Sequence variants of a nanobody designed against a bacterial peroxiredoxin

The target was a bacterial thioredoxin-dependent peroxiredoxin: MTLVGQPLPTFALQDDQGRTVTSGDLKGRWTVLYAYPKDSTPGCTTEACDFRDAWSRLETLGATVYGISRDSLKSHQNFIAKQNLPFRLLSDPEATLLKALGAYGPKLLYGKQVEGVIRSTYLIDPQGLIRHTWPKVSVKGHVQEVIEWLLKNK

The starting nanobody, numbered sequentially along its chain, was: QVQLVESGGALVQPGGSLRLSCAASGFTFSSPASSWYRQAPGKEREWVAAIFPVGGNTSYEDSVKGRFTISRDDARNTVYLQMNSLKPEDTAVYYCARPRSPYTYRYYYWGQGTQVTVSS

Computed backbone of the complex, before any changes:
Amino acid sequence: MTLVGQPLPTFALQDDQGRTVTSGDLKGRWTVLYAYPKDSTPGCTTEACDFRDAWSRLETLGATVYGISRDSLKSHQNFIAKQNLPFRLLSDPEATLLKALGAYGPKLLYGKQVEGVIRSTYLIDPQGLIRHTWPKVSVKGHVQEVIEWLLKNK
Amino acid sequence: QVQLVESGGALVQPGGSLRLSCAASGFTFSSPASSWYRQAPGKEREWVAAIFPVGGNTSYEDSVKGRFTISRDDARNTVYLQMNSLKPEDTAVYYCARPRSPYTYRYYYWGQGTQVTVSS
């Protein structure tokens, strides 16, 4: 089942400030929704900081950023403060939206197969439709790929 | 007109305590996160502590955890930084900061800073 061309799955999740964010709240702007395994880990920190460093360019392109993981609001708040992140983080502790996106499932961790969040990115247009996905992200160069897609296709 | 005014900076001996205050006025949205930063001579400004509106959750930079406590008094629109067991390494200008909007942490209002000096 391809997600491209489909509406972003309906959701209501809390952000790091404890505000309920819904799928409807994303309408009116492009949204970069990126899924990552866990706050304050090396790869996830690099990815968040890369989005932070590119945030002004994304904003100029009419896009905002949400990160999503299973971490608590307190974990998100610590991560934002320590890394000076300019964007909000969504808490999906039951992995409900993550599963609906295909961002949760089997993966290798230190050679063992476990279930967990798969690093991925979803571009959502102002009407709430998914226009592009990276279903398995390698962090190096990824944020530049997102910017290049938006420059070419929006 | 938004203002953040820090006070309470002083010269103290190692092991001493200080309480910094940050009085806020002119904000048009409720309950923003509030932060303390510090800048030592010749160094970049670094984050020290934050307090979040939901649940009053606090977060600290590792080198100050257990020694510093951020708190707030909503009735006075003031945020505090209680600094205990001060070390020479804590010498810096301390700034408070609040987000300019409820939707992003991209832009902050900053105070003018208050000098803390820890020296024999």

All structures and effects of sequence changes were inferred by computational prediction, not measured.

Arg106Ala, in the binder's CDR3, ranked far better than the starting sequence and became the working design. The arginine had rested against target Trp55 and Pro86 and hydrogen-bonded to Ser56. Alanine kept only the Trp55 contact, while neighbouring binder Tyr107 gained a hydrogen bond to target Glu59. Removing a long, charged side chain may have let the loop settle more favorably.

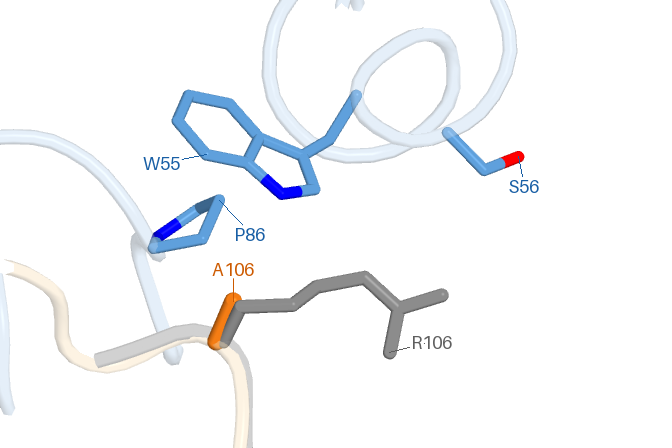
Arg106Ala with target Trp55, Ser56 and Pro86, showing the old side chain in gray, the new one in orange and target residues in blue. Dashes in these pictures mark polar contacts in a single prediction; the discussion ignores those that don't recur across predictions.

Val54Ser, in CDR2, was predicted to be deleterious and was not kept. Serine still touched target Gln17, but the hydrogen bond from the valine's backbone to target Gln77 disappeared. The branched valine may have held the loop in a shape that the smaller serine supported less well.

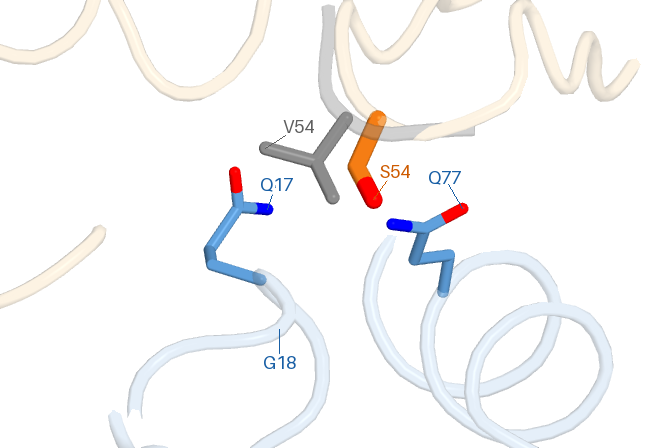
Val54Ser with target Gln17, Gly18 and Gln77.

With Tyr105Lys in CDR3, predicted affinity was far lower. The tyrosine had hydrogen-bonded to target Asp16 and Gln17, lain against Gln17, Ile80, Pro86 and Arg88, and paired its backbone with that of Pro86. The lysine variant could not be placed reliably on the target. A flexible cation was probably a poor substitute for a ring offering both a broad face and a polar tip.

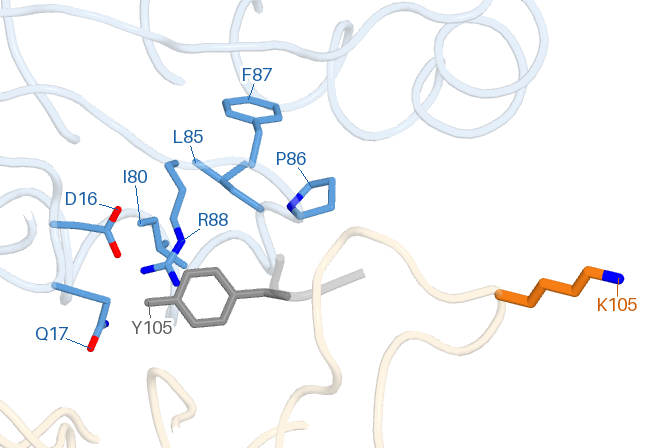
Tyr105Lys, overlaid on the working design's pose, with target Asp16, Gln17, Ile80, Pro86 and Arg88.

Ala33Met, in CDR1, ranked better and was carried into the working design. Neither residue made a persistent contact with the target, so the contacts did not explain the gain.

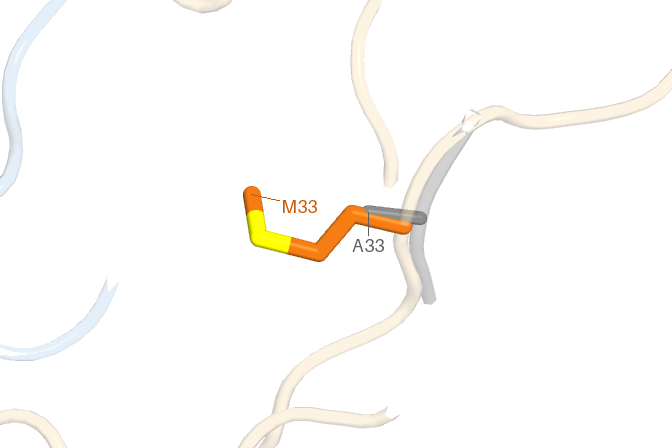
Ala33Met, with no target residue near enough to be drawn.

Tyr107Glu + Tyr108Thr, in CDR3, was predicted to destabilize the complex greatly. Binder Tyr107 had leaned on and hydrogen-bonded to target Glu59, and Tyr108 had grazed target Asn84; neither replacement held a lasting contact. The salt bridge from binder Asp62 to target Lys82 also vanished, as did hydrogen bonds from binder Pro102 and Thr104 to target Gln17 and Pro86, respectively. Repulsion between the new glutamate and Glu59 was plausible, but the changes were not tested separately.

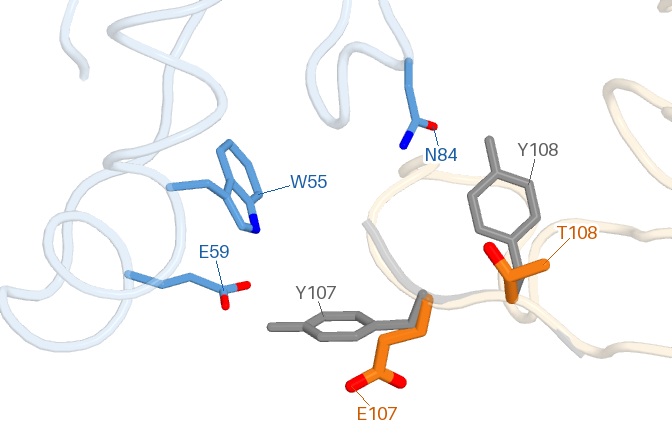
Tyr107Glu + Tyr108Thr with target Trp55, Glu59 and Asn84.

Thr104Leu + Tyr105Lys ranked far worse than the working design. Both original CDR3 residues had hydrogen-bonded to the backbone of target Pro86, and without them no dependable binding arrangement emerged. Since Tyr105Lys alone had behaved similarly, the leucine's own effect remained unknown.

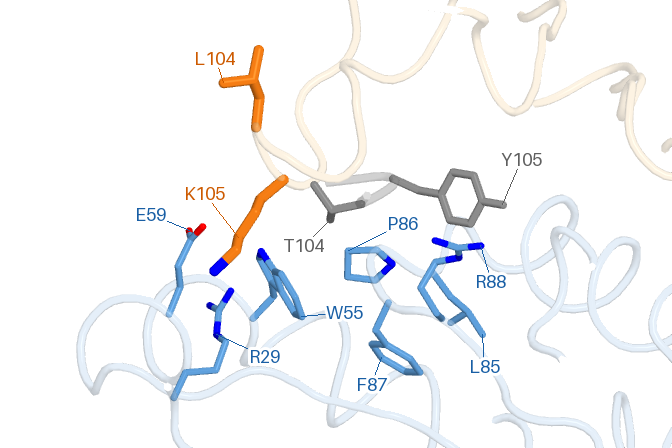
Thr104Leu + Tyr105Lys, overlaid on the working design's pose, with target Trp55, Leu85, Pro86, Phe87 and Arg88.

The CDR2 change Asn57Leu was predicted to be strongly deleterious. Asparagine had hydrogen-bonded to the backbone of target Lys74 and to Gln77 and Asn78. Leucine, similar in size but nonpolar, merely lay against Lys74 and Gln77, and binder Pro102 lost its backbone bond to target Gln17. This polar face of the target helix appeared to need a hydrogen-bonding partner.

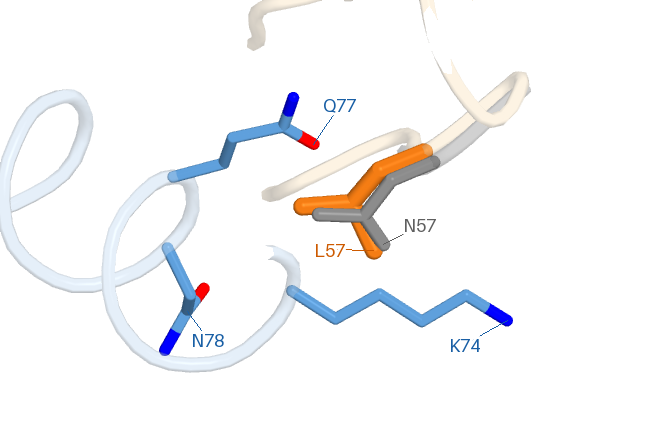
Asn57Leu with target Lys74, Gln77 and Asn78.

Tyr107Phe + Tyr108Arg lowered predicted affinity. Lacking the hydroxyl, Phe107 left target Glu59 and contacted Trp55, while Arg108 formed a hydrogen bond to target Asn84. Binder Asp62 lost its salt bridge to target Lys82, and binder Pro102 its bond to Gln17. The new contacts apparently did not offset these losses, although neither change could be blamed alone.

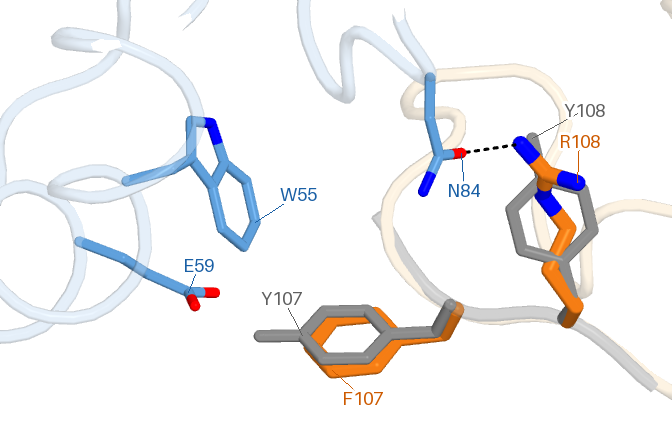
Tyr107Phe + Tyr108Arg with target Trp55, Glu59 and Asn84.

Pro32His, in CDR1, ranked far worse. Proline had sat against target Gln17, whereas histidine found no consistent partner. The backbones of binder Val54 and Pro102 also lost their hydrogen bonds to target Gln77 and Gln17, respectively, suggesting that the compact, rigid proline helped position the other loops.

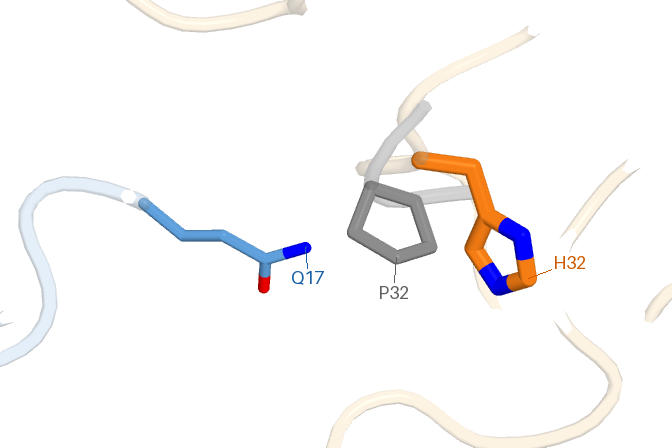
Pro32His with target Gln17.

Tyr105Ile was predicted to destabilize the complex severely. Isoleucine touched only target Arg88, giving up the tyrosine's interactions with Asp16, Gln17, Ile80 and Pro86. Binder Tyr108 gained a hydrogen bond to target Asn84, while binder Pro102 lost its bond to Gln17. Hydrophobic character alone seemed insufficient at a site where tyrosine also supplied reach and a hydroxyl.

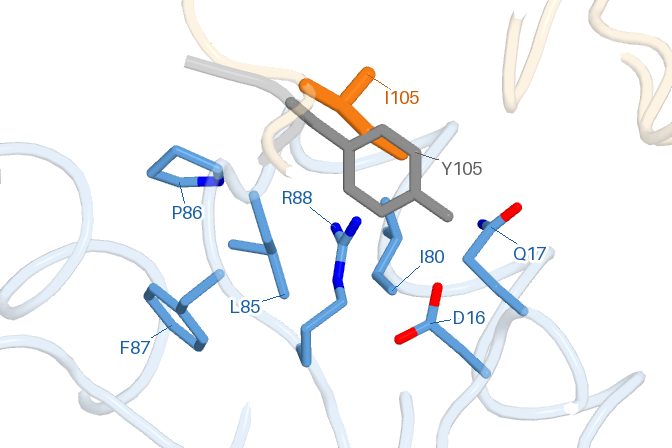
Tyr105Ile with target Asp16, Gln17, Ile80, Pro86 and Arg88.

Phe52Trp + Gly55Asn, in CDR2, was predicted to be beneficial, and both changes entered the working design. Phenylalanine had contacted target Gln77 and Ala81; the larger tryptophan covered Gln77 and Ile80. Asn55 added a hydrogen bond to Gln77 where glycine had made no lasting contact. Binder Pro102 came against target Arg19, although the bonds from binder Val54 to target Gln77 and from binder Asn57 to the target Lys74 backbone were lost. The broader ring, the new amide or both could have accounted for the gain.

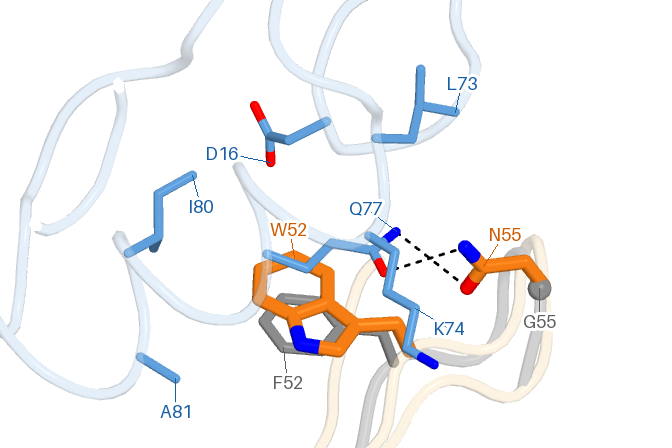
Phe52Trp + Gly55Asn with target Lys74, Gln77, Ile80 and Ala81.

Ala106Lys ranked far worse than this updated working design. Lysine kept the contact with target Trp55 and hydrogen-bonded to Ser56, as the starting arginine had. Binder Tyr103 and Tyr105 gained contacts with target Arg88, but Tyr105 lost its packing against target Asp16 and Pro86, and binder Pro102 parted from target Arg19. Both long cations thus fared much worse than alanine, perhaps because accommodating them disturbed the rest of CDR3.

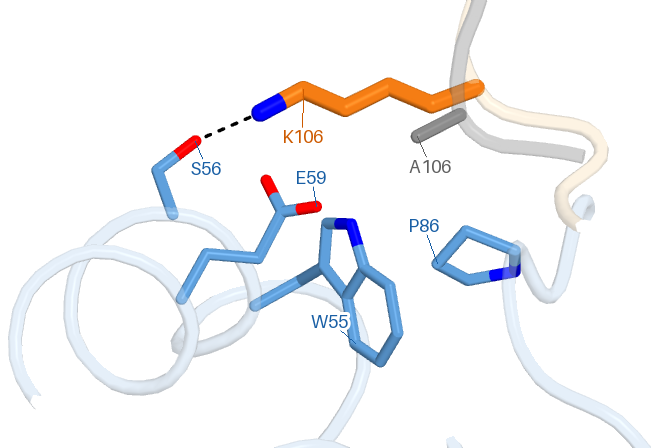
Ala106Lys with target Trp55, Ser56, Glu59 and Pro86.

For Pro32Met + Tyr107Arg, predicted affinity was lower. Met32 only brushed target Gln17, and Arg107 replaced the tyrosine's contacts with a salt bridge to target Glu59. Binder Val54, Thr58 and Pro102 picked up contacts with target Leu73, Lys74 and Arg88, respectively, while hydrogen bonds from binder Asn55, Asn57 and Pro102 to target Gln77, Asn78 and Gln17 disappeared. Losing the proline may have contributed, as Pro32His suggested, but the arginine's effect was not isolated.

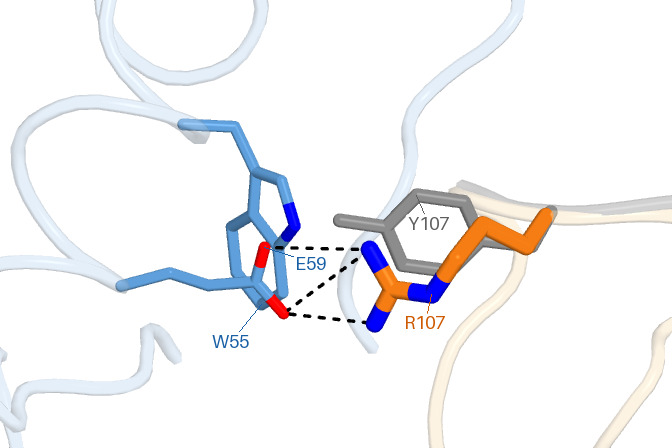
Tyr107Arg with target Trp55 and Glu59.

Trp52Asp was predicted to be highly deleterious. The tryptophan had spanned target Gln77 and Ile80, and with aspartate the nanobody had no well-defined position on the target. A short carboxylate probably could not cover this stretch of helix as either aromatic residue had, and would be costly to bury beside Ile80.

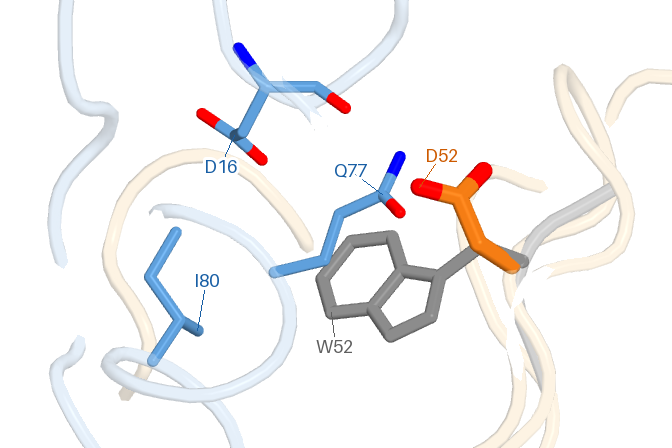
Trp52Asp, overlaid on the working design's pose, with target Asp16, Gln77 and Ile80.

Asn55Tyr + Tyr105Val ranked far worse. The changes removed the amide that had bonded to target Gln77 and the ring that had bridged target Asp16, Gln17, Ile80 and Pro86, leaving the binder's placement uncertain. Earlier results at position 105 made the loss of that tyrosine a likely cause, though a contribution from Asn55Tyr could not be excluded.

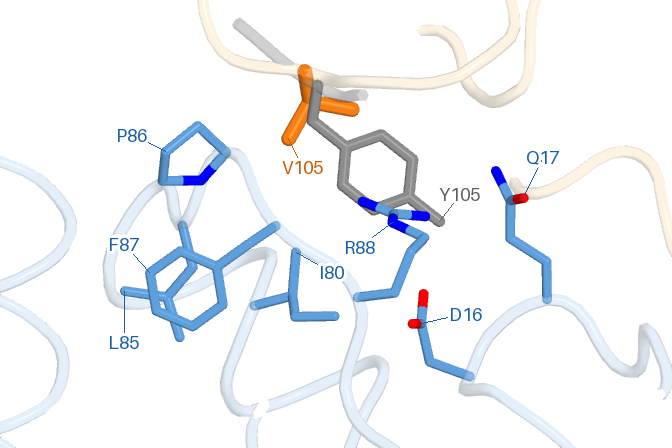
Tyr105Val with target Asp16, Gln17, Ile80, Pro86 and Arg88.

The best design overall carried Ala33Met + Phe52Trp + Gly55Asn + Arg106Ala, ranked far better than the start and had a confidently predicted interface. Its sequence was: QVQLVESGGALVQPGGSLRLSCAASGFTFSSPMSSWYRQAPGKEREWVAAIWPVNGNTSYEDSVKGRFTISRDDARNTVYLQMNSLKPEDTAVYYCARPRSPYTYAYYYWGQGTQVTVSS

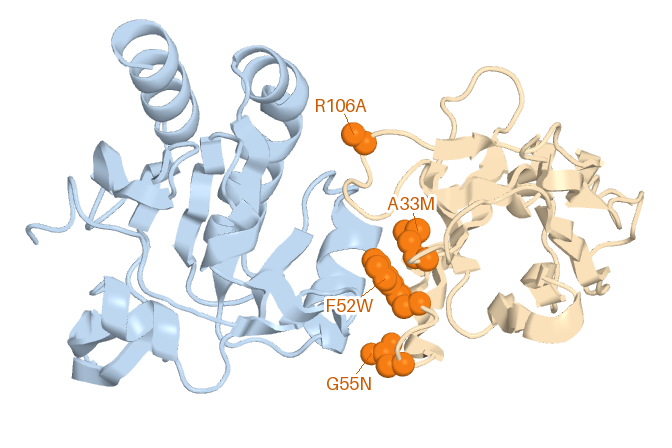
The whole final complex, with the target in pale blue, the binder in pale orange and side chains that differ from the start as orange spheres.

Taken together, the predictions favored a binder anchored by CDR3 and CDR2. In CDR3, they favored tyrosine at 105, offering hydrogen bonds to target Asp16 and Gln17 and a ring against Ile80 and Pro86. Beside it they favored a small alanine at 106 against target Trp55 and, on the evidence of paired changes only, tyrosine at 107 facing target Glu59. In CDR2, the target helix from Lys74 to Lys82 was best matched by an aromatic residue at 52 and a hydrogen-bonding amide at 57, with Trp52 and Asn55 preferred as a pair and valine preferred over serine at 54. In CDR1, proline was favored at 32 and methionine at 33. Binder Trp47, Ser59, Asp62 and Thr104 supplied further contacts but were never varied alone.

The predictions disfavored lysine or a branched aliphatic residue at binder position 105, long cations at 106, aspartate at 52, leucine at 57 and replacement of Pro32. An added hydrogen bond or salt bridge did not ensure a better ranking, and was best judged alongside what happened to the surrounding contacts.